# Side-chain choices in a minibinder against a PepSY domain-containing protein

The target was a PepSY domain-containing protein from Sphingomonadales.

Target sequence: MSRVGSTLLLSLLAAACAGEPESPSDATAVNTSGKRDVPVAEVPAEVLAAARAEQGDFTIDEAEIETRDGRSYYDVGGTLADGTEIEFDVMQEEDGQWRVVETQRDIALSETPLPVRETLTGHDGAFSPTRIIESVQADGLVIYELYGPDGNDPQGRKLEIRWDGESADLLAREWEH

Starting binder: QDRLEYVAMEARRHPRWFAEHLEASMRQYREQSRGLSPEERAERAEEYFDQFVLQFYRQARRR

Co-folded model of the target and the binder:
């Protein structure tokens, strides 16, 4: 019994080291909201053009399509030349044009603006994040999502810091809509 | 949806993050399990594994 946790953790590590077969991500049991994986080759050229206008060149790795509130969305995941993971949420507008409404990057803490790091270190609940997501909104507002483990909370630790280009504010509550 | 299946796929996509999260979680477990009996330590290890899987799942989805 004392080795159950270690055995399961090793199994997860082995799974992480296994080769990537085919479309493995987001293998949800049911496509309940219209969200499903699509082959990269089937992503419309206009969607990719919109994403490349935002970030320049990148390698597309995967894509999903979703219908939400009568609108089509592509979630396009890729990798920049420097290895940075990037993801675009691309919405079809009423006129049929495609617009990036959110761009997310997995980044290092050192890549965040200094005021964002100062906001983190000044907070009583500061922690050393293990994952940082930079989420650029359509209007240019940036949300930094900072994640870490917490052995006493099954949710783990999360902080969200808003950056408007001049000041950083810790959000009192998680992102909601 | 099968949470473990999703975690395994996300861990393959983000092996560095998975390793860092696992290492930080194990460090927390070792610190908080000091002085516990072997039985208490085993129970705590099971709780930490369940929490690790749940935390990684939630933080990978972010919603």
């Amino acid at each position: 019994m004392s080795r159950v946790g270690s055995t399961l953790l090793l199994s997860l590590l082995a799974a992480a080291c296994a080769g990537e077969p085919e479309s493995p991500s987001d293998a949800t049991a049911v496509n309940t909201s219209g969200k499903r994986d699509v082959p990269v080759a089937e992503v419309p050229a206009e969607v990719l053009a919109a994403a490349r206008a935002e970030q320049g060149d990148f390698t597309i790795d995967e894509a999903e399509i979703e219908t939400r509130d009568g609108r089509s969305y592509y979630d396009v995941g890729g990798t920049l030349a420097d290895g940075t993971e990037i993801e675009f949420d691309v919405m079809q507008e009423e006129d049929g044009q495609w617009r990036v409404v959110e761009t997310q990057r997995d980044i290092a803490l050192s890549e965040t603006p200094l005021p964002v790091r100062e906001t983190l270190t000044g907070h009583d609940g500061a922690f050393s994040p293990t994952r940082i997501i930079e989420s650029v909104q359509a209007d240019g507002l940036v949300i930094y999502e900072l994640y870490g483990p917490d052995g006493n909370d099954p949710q783990g630790r999360k902080l969200e810091i808003r950056w408007d280009g001049e000041s950083a504010d810790l959000l009192a509550r998680e992102w909601e809509h | 949806q099968d949470r473990l299946e999703y975690v395994a796929m996300e861990a393959r996509r983000h092996p560095r993050w998975f390793a860092e999260h696992l290492e930080a979680s194990m460090r927390q477990y070792r610190e908080q399990s000091r002085g516990l009996s072997p039985e208490e330590r085993a129970e705590r290890a099971e709780e930490y594994f369940d929490q690790f899987v749940l935390q990684f799942y939630r933080q990978a989805r972010r919603r």

All structures and binding effects here are model predictions, and experiments might show otherwise.

## The helices facing the target's P149 loop

The first variant was M9I+Q28H+F52L. Binder M9 had touched target P24, Q28 had hydrogen-bonded to the backbone of target P149 and G151, and F52 had rested on target L9 and L12. The mutations were predicted to hurt binding severely. No reliable complex emerged to reveal the cause, and the starting design remained the current lead.

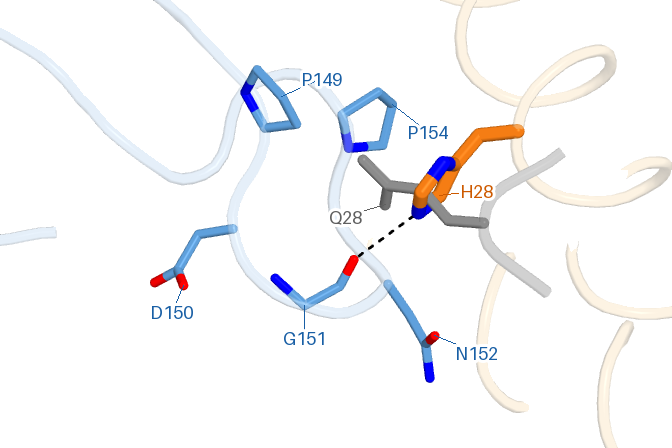
Q28H near target P149 and G151, with the old side chain gray, the new one orange and target residues blue. Each close-up shows one of several predicted models, with close polar atoms joined by dashes; the text counts only contacts that most of the models share.

A11L+E20K changed residues in binder helices 1 and 2 that had only grazed target A16 and T130, respectively. Relative to the current lead, predicted binding was essentially unchanged. In a shifted pose, L11 found no steady partner and K20 lay against target T130, perhaps offsetting packing lost elsewhere. Neither was kept.

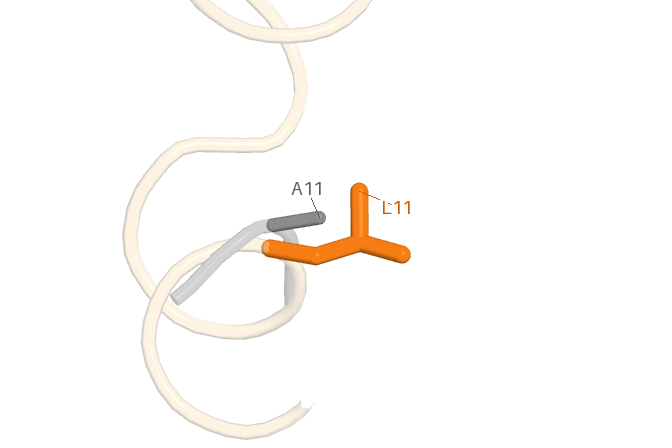
A11L, with the old binder laid onto the new pose and no target residue close enough to draw.

In R13K+W17Y+Q55F, binder R13 had formed a salt bridge with target E62, W17 had covered target T130 and R131, and Q55 had hydrogen-bonded to the target loop backbone at D150 and D153. The variant produced far looser predicted binding and no dependable pose. Phenylalanine cannot supply glutamine's side-chain hydrogen bonds, although the other mutations may also have mattered.

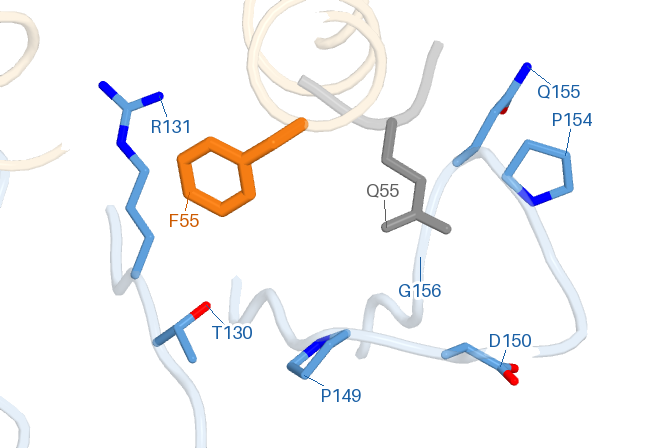
Q55F beside target P149, D150, P154 and G156.

R58N replaced a binder helix 3 arginine that had hydrogen-bonded to the backbone of target P154 and touched target Q155. With it introduced, predicted affinity rose, and the variant became the current lead. N58 kept both interactions in a shifted pose. The shorter side chain may have cost less to immobilize, but the contacts alone did not explain the gain.

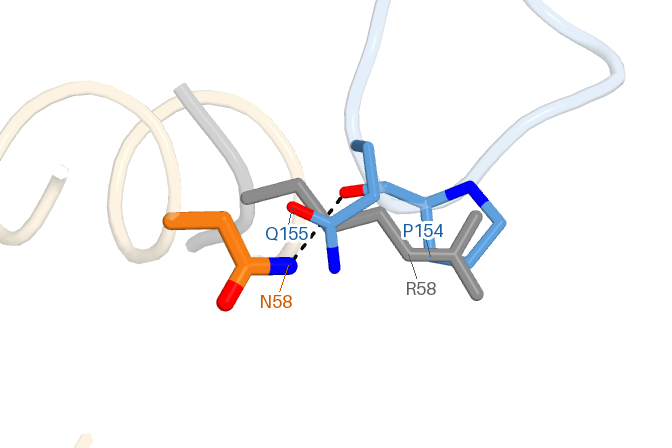
R58N beside target P154 and Q155.

F49L+Q55R also altered helix 3, where F49 had touched target L8 and Q55 had nestled against target P149, D150, P154 and G156. Adding the pair was expected to make binding much weaker. The binder could not be placed reliably. Leucine may have covered the target helix poorly, or arginine may have been too long for the loop.

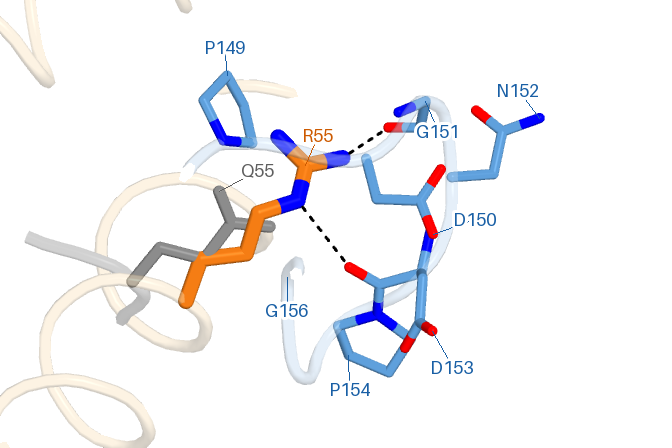
Q55R beside target P149, D150, D153 and P154.

## The amino terminus and the polar edges

Q1M changed the binder's first residue, which had no stable target contact. Binding was expected to stay level with the current lead. M1 likewise found no lasting partner, consistent with a loosely held terminus, and the variant was set aside.

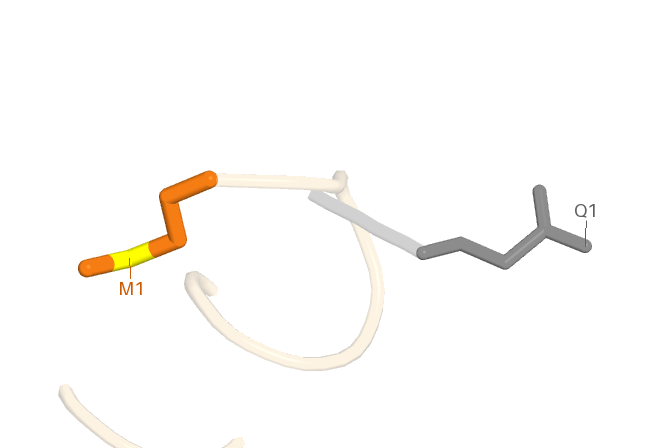
Q1M, with the old binder overlaid on the new pose and no target residue within drawing range.

In E20Y+Q28E, binder E20 had leaned on target T130, while Q28 had bonded to the backbone of target P149 and G151. The pair was predicted to make little difference and was not retained. Y20 still touched target T130, while E28 kept the bond to target G151 and traded its P149 contacts for a salt bridge with target R157. Gains and losses may have cancelled.

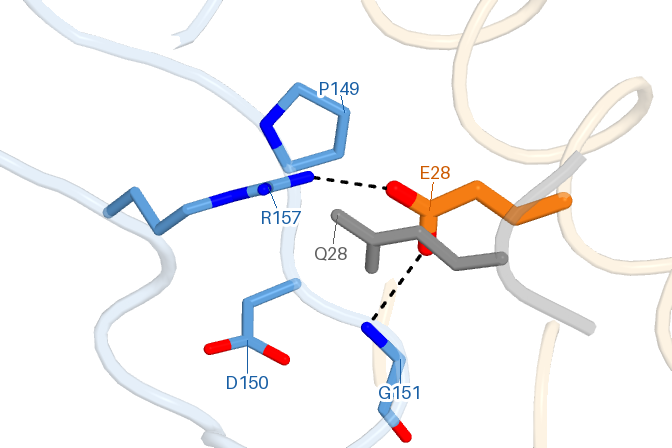
Q28E among target P149, D150, G151 and R157.

Q1M+M9R+E20A altered two binder residues without steady partners, Q1 and M9, along with E20, which lay against target T130. Predicted binding improved, and all three mutations joined R58N in the current lead. The pose shifted, binder R9 and R13 both formed salt bridges with target D37, and binder R62 gained one with target E174. A20 still touched target T130. Since Q1M alone had been neutral, charge pairing by R9 was a plausible explanation, though E20A could also have contributed.

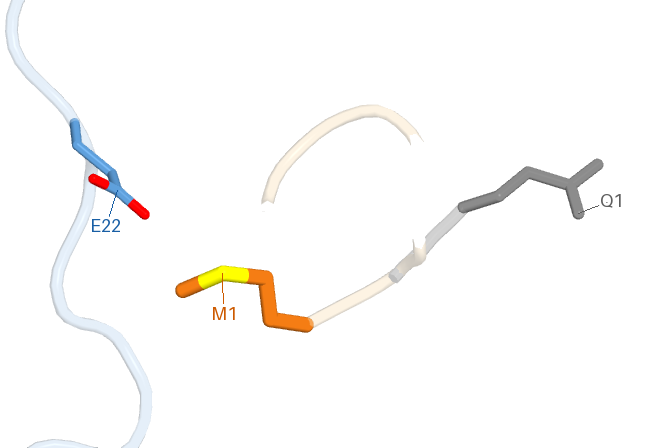
Q1M near target E22, with the old binder laid onto the new pose.

In R13Y+F52E, binder R13 had paired with target D37 and touched target E62, whereas F52 by then had no steady contact. The variant produced looser predicted binding than the current lead. Y13 still met target E62 but lost the salt bridge, and E52 found no partner. Both mutations made the binder more negative, which probably suited this acidic target poorly.

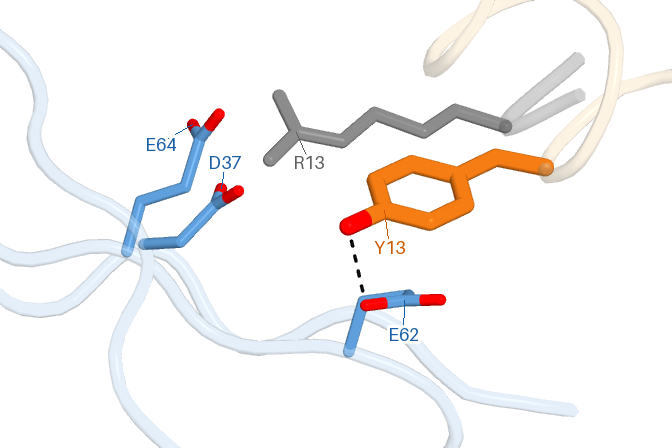
R13Y near target D37, E62 and E64.

A42L+E43R changed two binder helix 3 residues that lacked lasting target contacts. With the pair introduced, predicted affinity held steady, and the current lead stood. Neither new side chain engaged the target, suggesting that both lay outside the working interface.

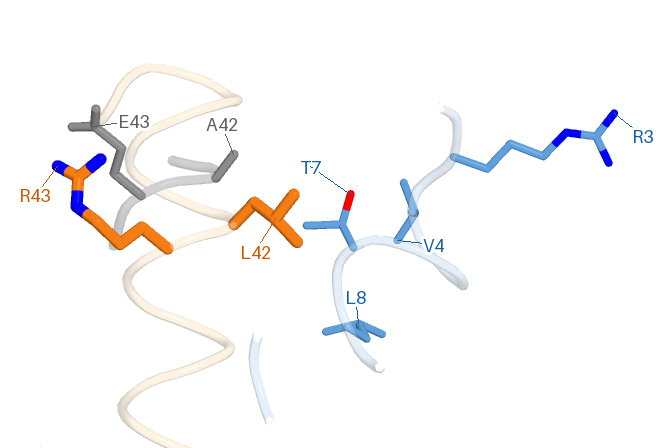
A42L+E43R with target R3, V4, T7 and L8.

## Packing around the target's loop and helix

In Q28I+Q51L, binder Q28 had by then only brushed target P149, and Q51 had skimmed target G151, D153 and P154. Adding the pair was expected to make binding tighter, and both entered the current lead. I28 settled against target P149 and D150, L51 met target G151 and N152, and binder F52 gained contact with target P149. Nonpolar side chains apparently fitted this loop more closely, although neither mutation was tested alone.

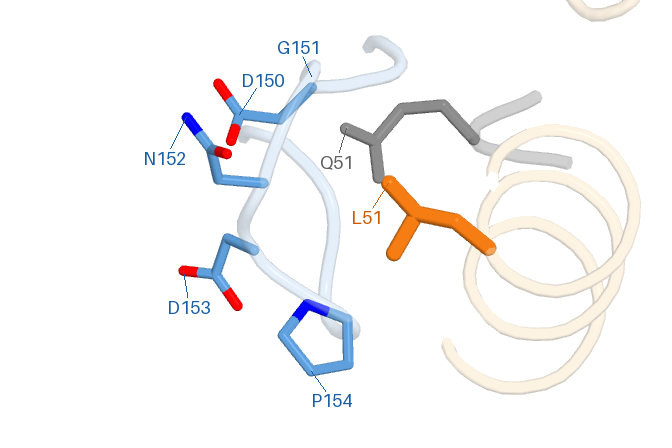
Q51L beside the target loop from D150 to P154.

A24M+Y48Q replaced binder A24, which had touched target P149, and Y48, which had grazed target G151. Binding was expected to stay about level, and the pair was dropped. M24 reached target T130 as well as P149, while Q48 remained marginal. Binder F52 lost its contact with target P149, possibly cancelling any benefit.

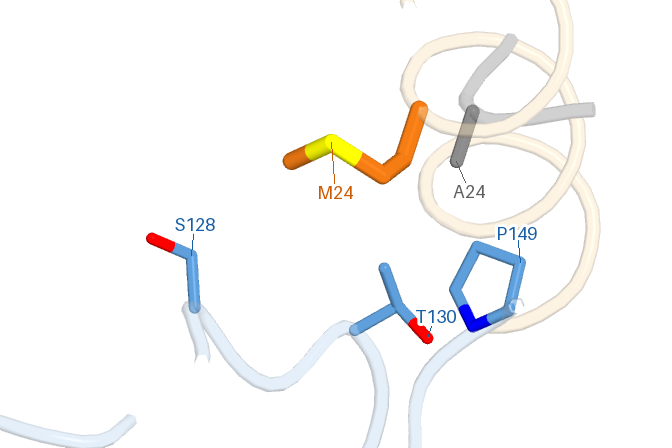
A24M near target S128, T130 and P149.

In R16P+I28V+F49L, binder R16 had bonded to the backbone of target G83, I28 had touched target P149 and D150, and F49 had covered target L8 and L12. The combination was predicted to hurt binding greatly, and no trustworthy pose resulted. Proline may have disturbed helix 2, while the smaller side chains may have loosened packing. Both variants containing F49L had fared badly, but neither isolated it.

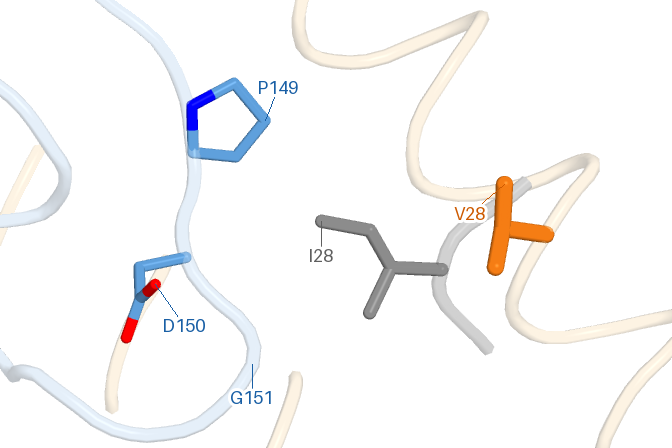
I28V near target P149, D150 and G151, with the variant laid onto the earlier design's pose.

## Helix 3 and the target backbone

Q59N shortened a binder side chain that had rested on target Y147 and hydrogen-bonded to the backbone of target G148, Q155 and R157. Relative to the current lead, predicted binding deteriorated. N59 kept the packing but lost those hydrogen bonds. With one methylene fewer, its amide probably could not reach the backbone.

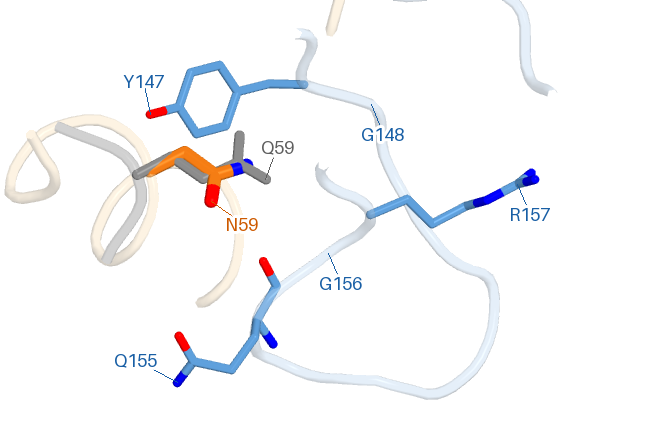
Q59N among target Y147, G148, Q155 and R157.

Q55N made the same shortening where binder Q55 had lain along the target loop, bonding to the backbone of D150 and D153. It produced roughly equivalent predicted binding and was not adopted. N55 lost some packing but preserved those bonds and also bonded to the backbone of target P154. Here the backbone seemed within reach of either amide.

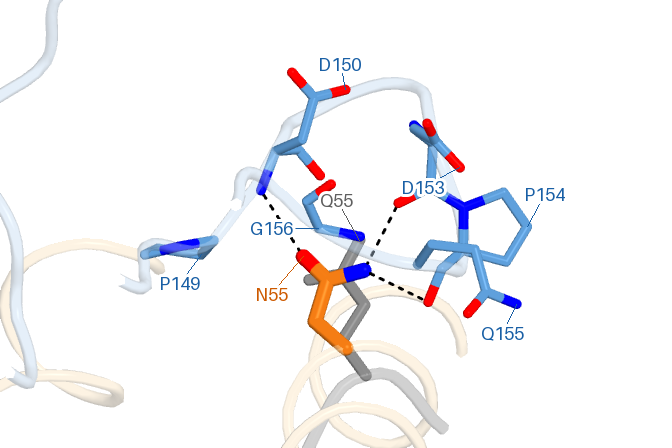
Q55N beside target P149, D150, D153 and P154.

In M1K+A42I+Q55W, binder M1 had touched target V30, A42 had brushed target V4, and Q55 had held the target loop around D150. With these mutations, predicted affinity fell sharply. K1 and I42 had no steady contacts. W55 retained the bonds to the target backbone, but binder H21, I28 and L51 each lost a loop contact. The bulky indole may have displaced its neighbours, though its effect was not isolated.

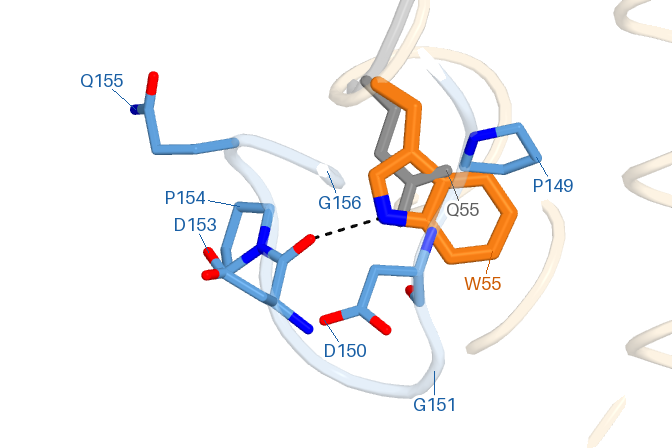
Q55W beside target P149, D150, G151 and P154.

W17S+L51H replaced binder W17, which had lain against target R131, and L51, which had covered target G151 and N152. Adding the pair was expected to make binding far weaker. S17 still touched target R131 and H51 moved to target P154, while the shifted pose cost contacts with target L9, L12 and Q155. Losing nonpolar surface at either position could have unsettled the binder.

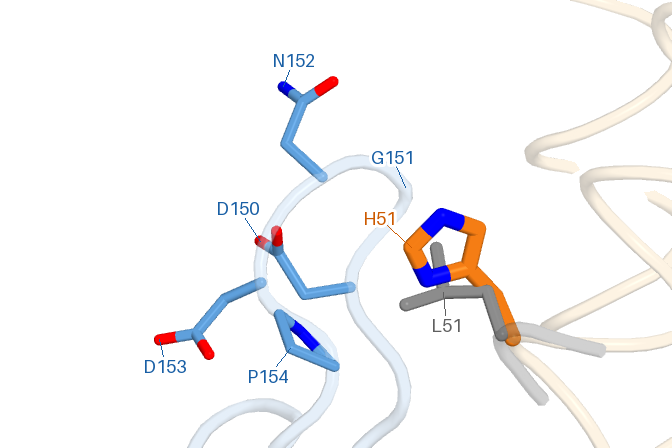
L51H beside target G151, N152 and P154.

R62V replaced a binder arginine near the end of helix 3 that had formed a salt bridge with target E174. Binding was expected to stay level with the current lead, which was retained. As the pose shifted, V62 met target Y147 and binder R63 paired with target D106, perhaps compensating for the lost bridge.

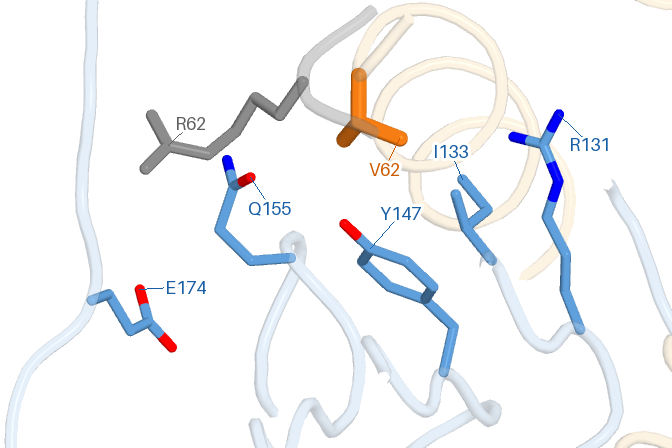
R62V near target I133, Y147 and E174.

## The whole interface

The best design carried Q1M+M9R+E20A+Q28I+Q51L+R58N and was predicted to bind far better than the start, with a confidently modelled interface.

Final binder: MDRLEYVAREARRHPRWFAAHLEASMRIYREQSRGLSPEERAERAEEYFDLFVLQFYNQARRR

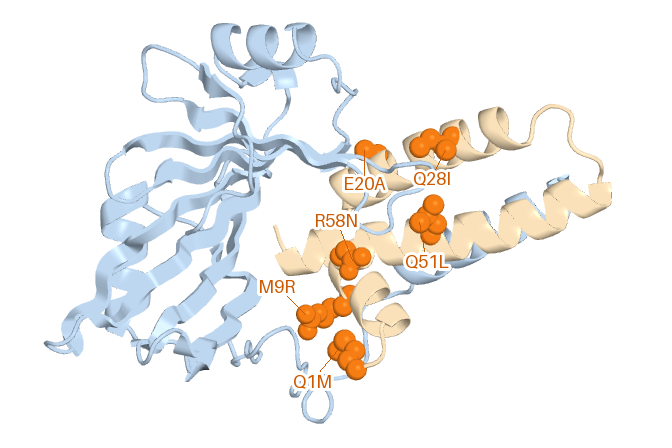
The whole final complex, with the target pale blue, the binder pale orange and side chains that differ from the start as orange spheres.

The predictions favored amides facing the backbone of the target's P149 loop: glutamine or asparagine at binder position 55, asparagine at 58, and the longer reach of glutamine at 59. Around that loop they favored nonpolar packing from binder I28 and L51 together. Binder F18, L22, M26 and F49 covered the target's leucine-rich helix, W17 lay against target R131, and positive side chains at binder positions 9 and 13 complemented target D37 and E62. Binder positions 20, 43 and 62 appeared tolerant.

The clearest change to avoid was shortening binder Q59. With less certainty, because the mutations came in combinations, the predictions also disfavored large side chains at binder position 55, smaller replacements for W17, F49 or F52, and loss of arginine at 13.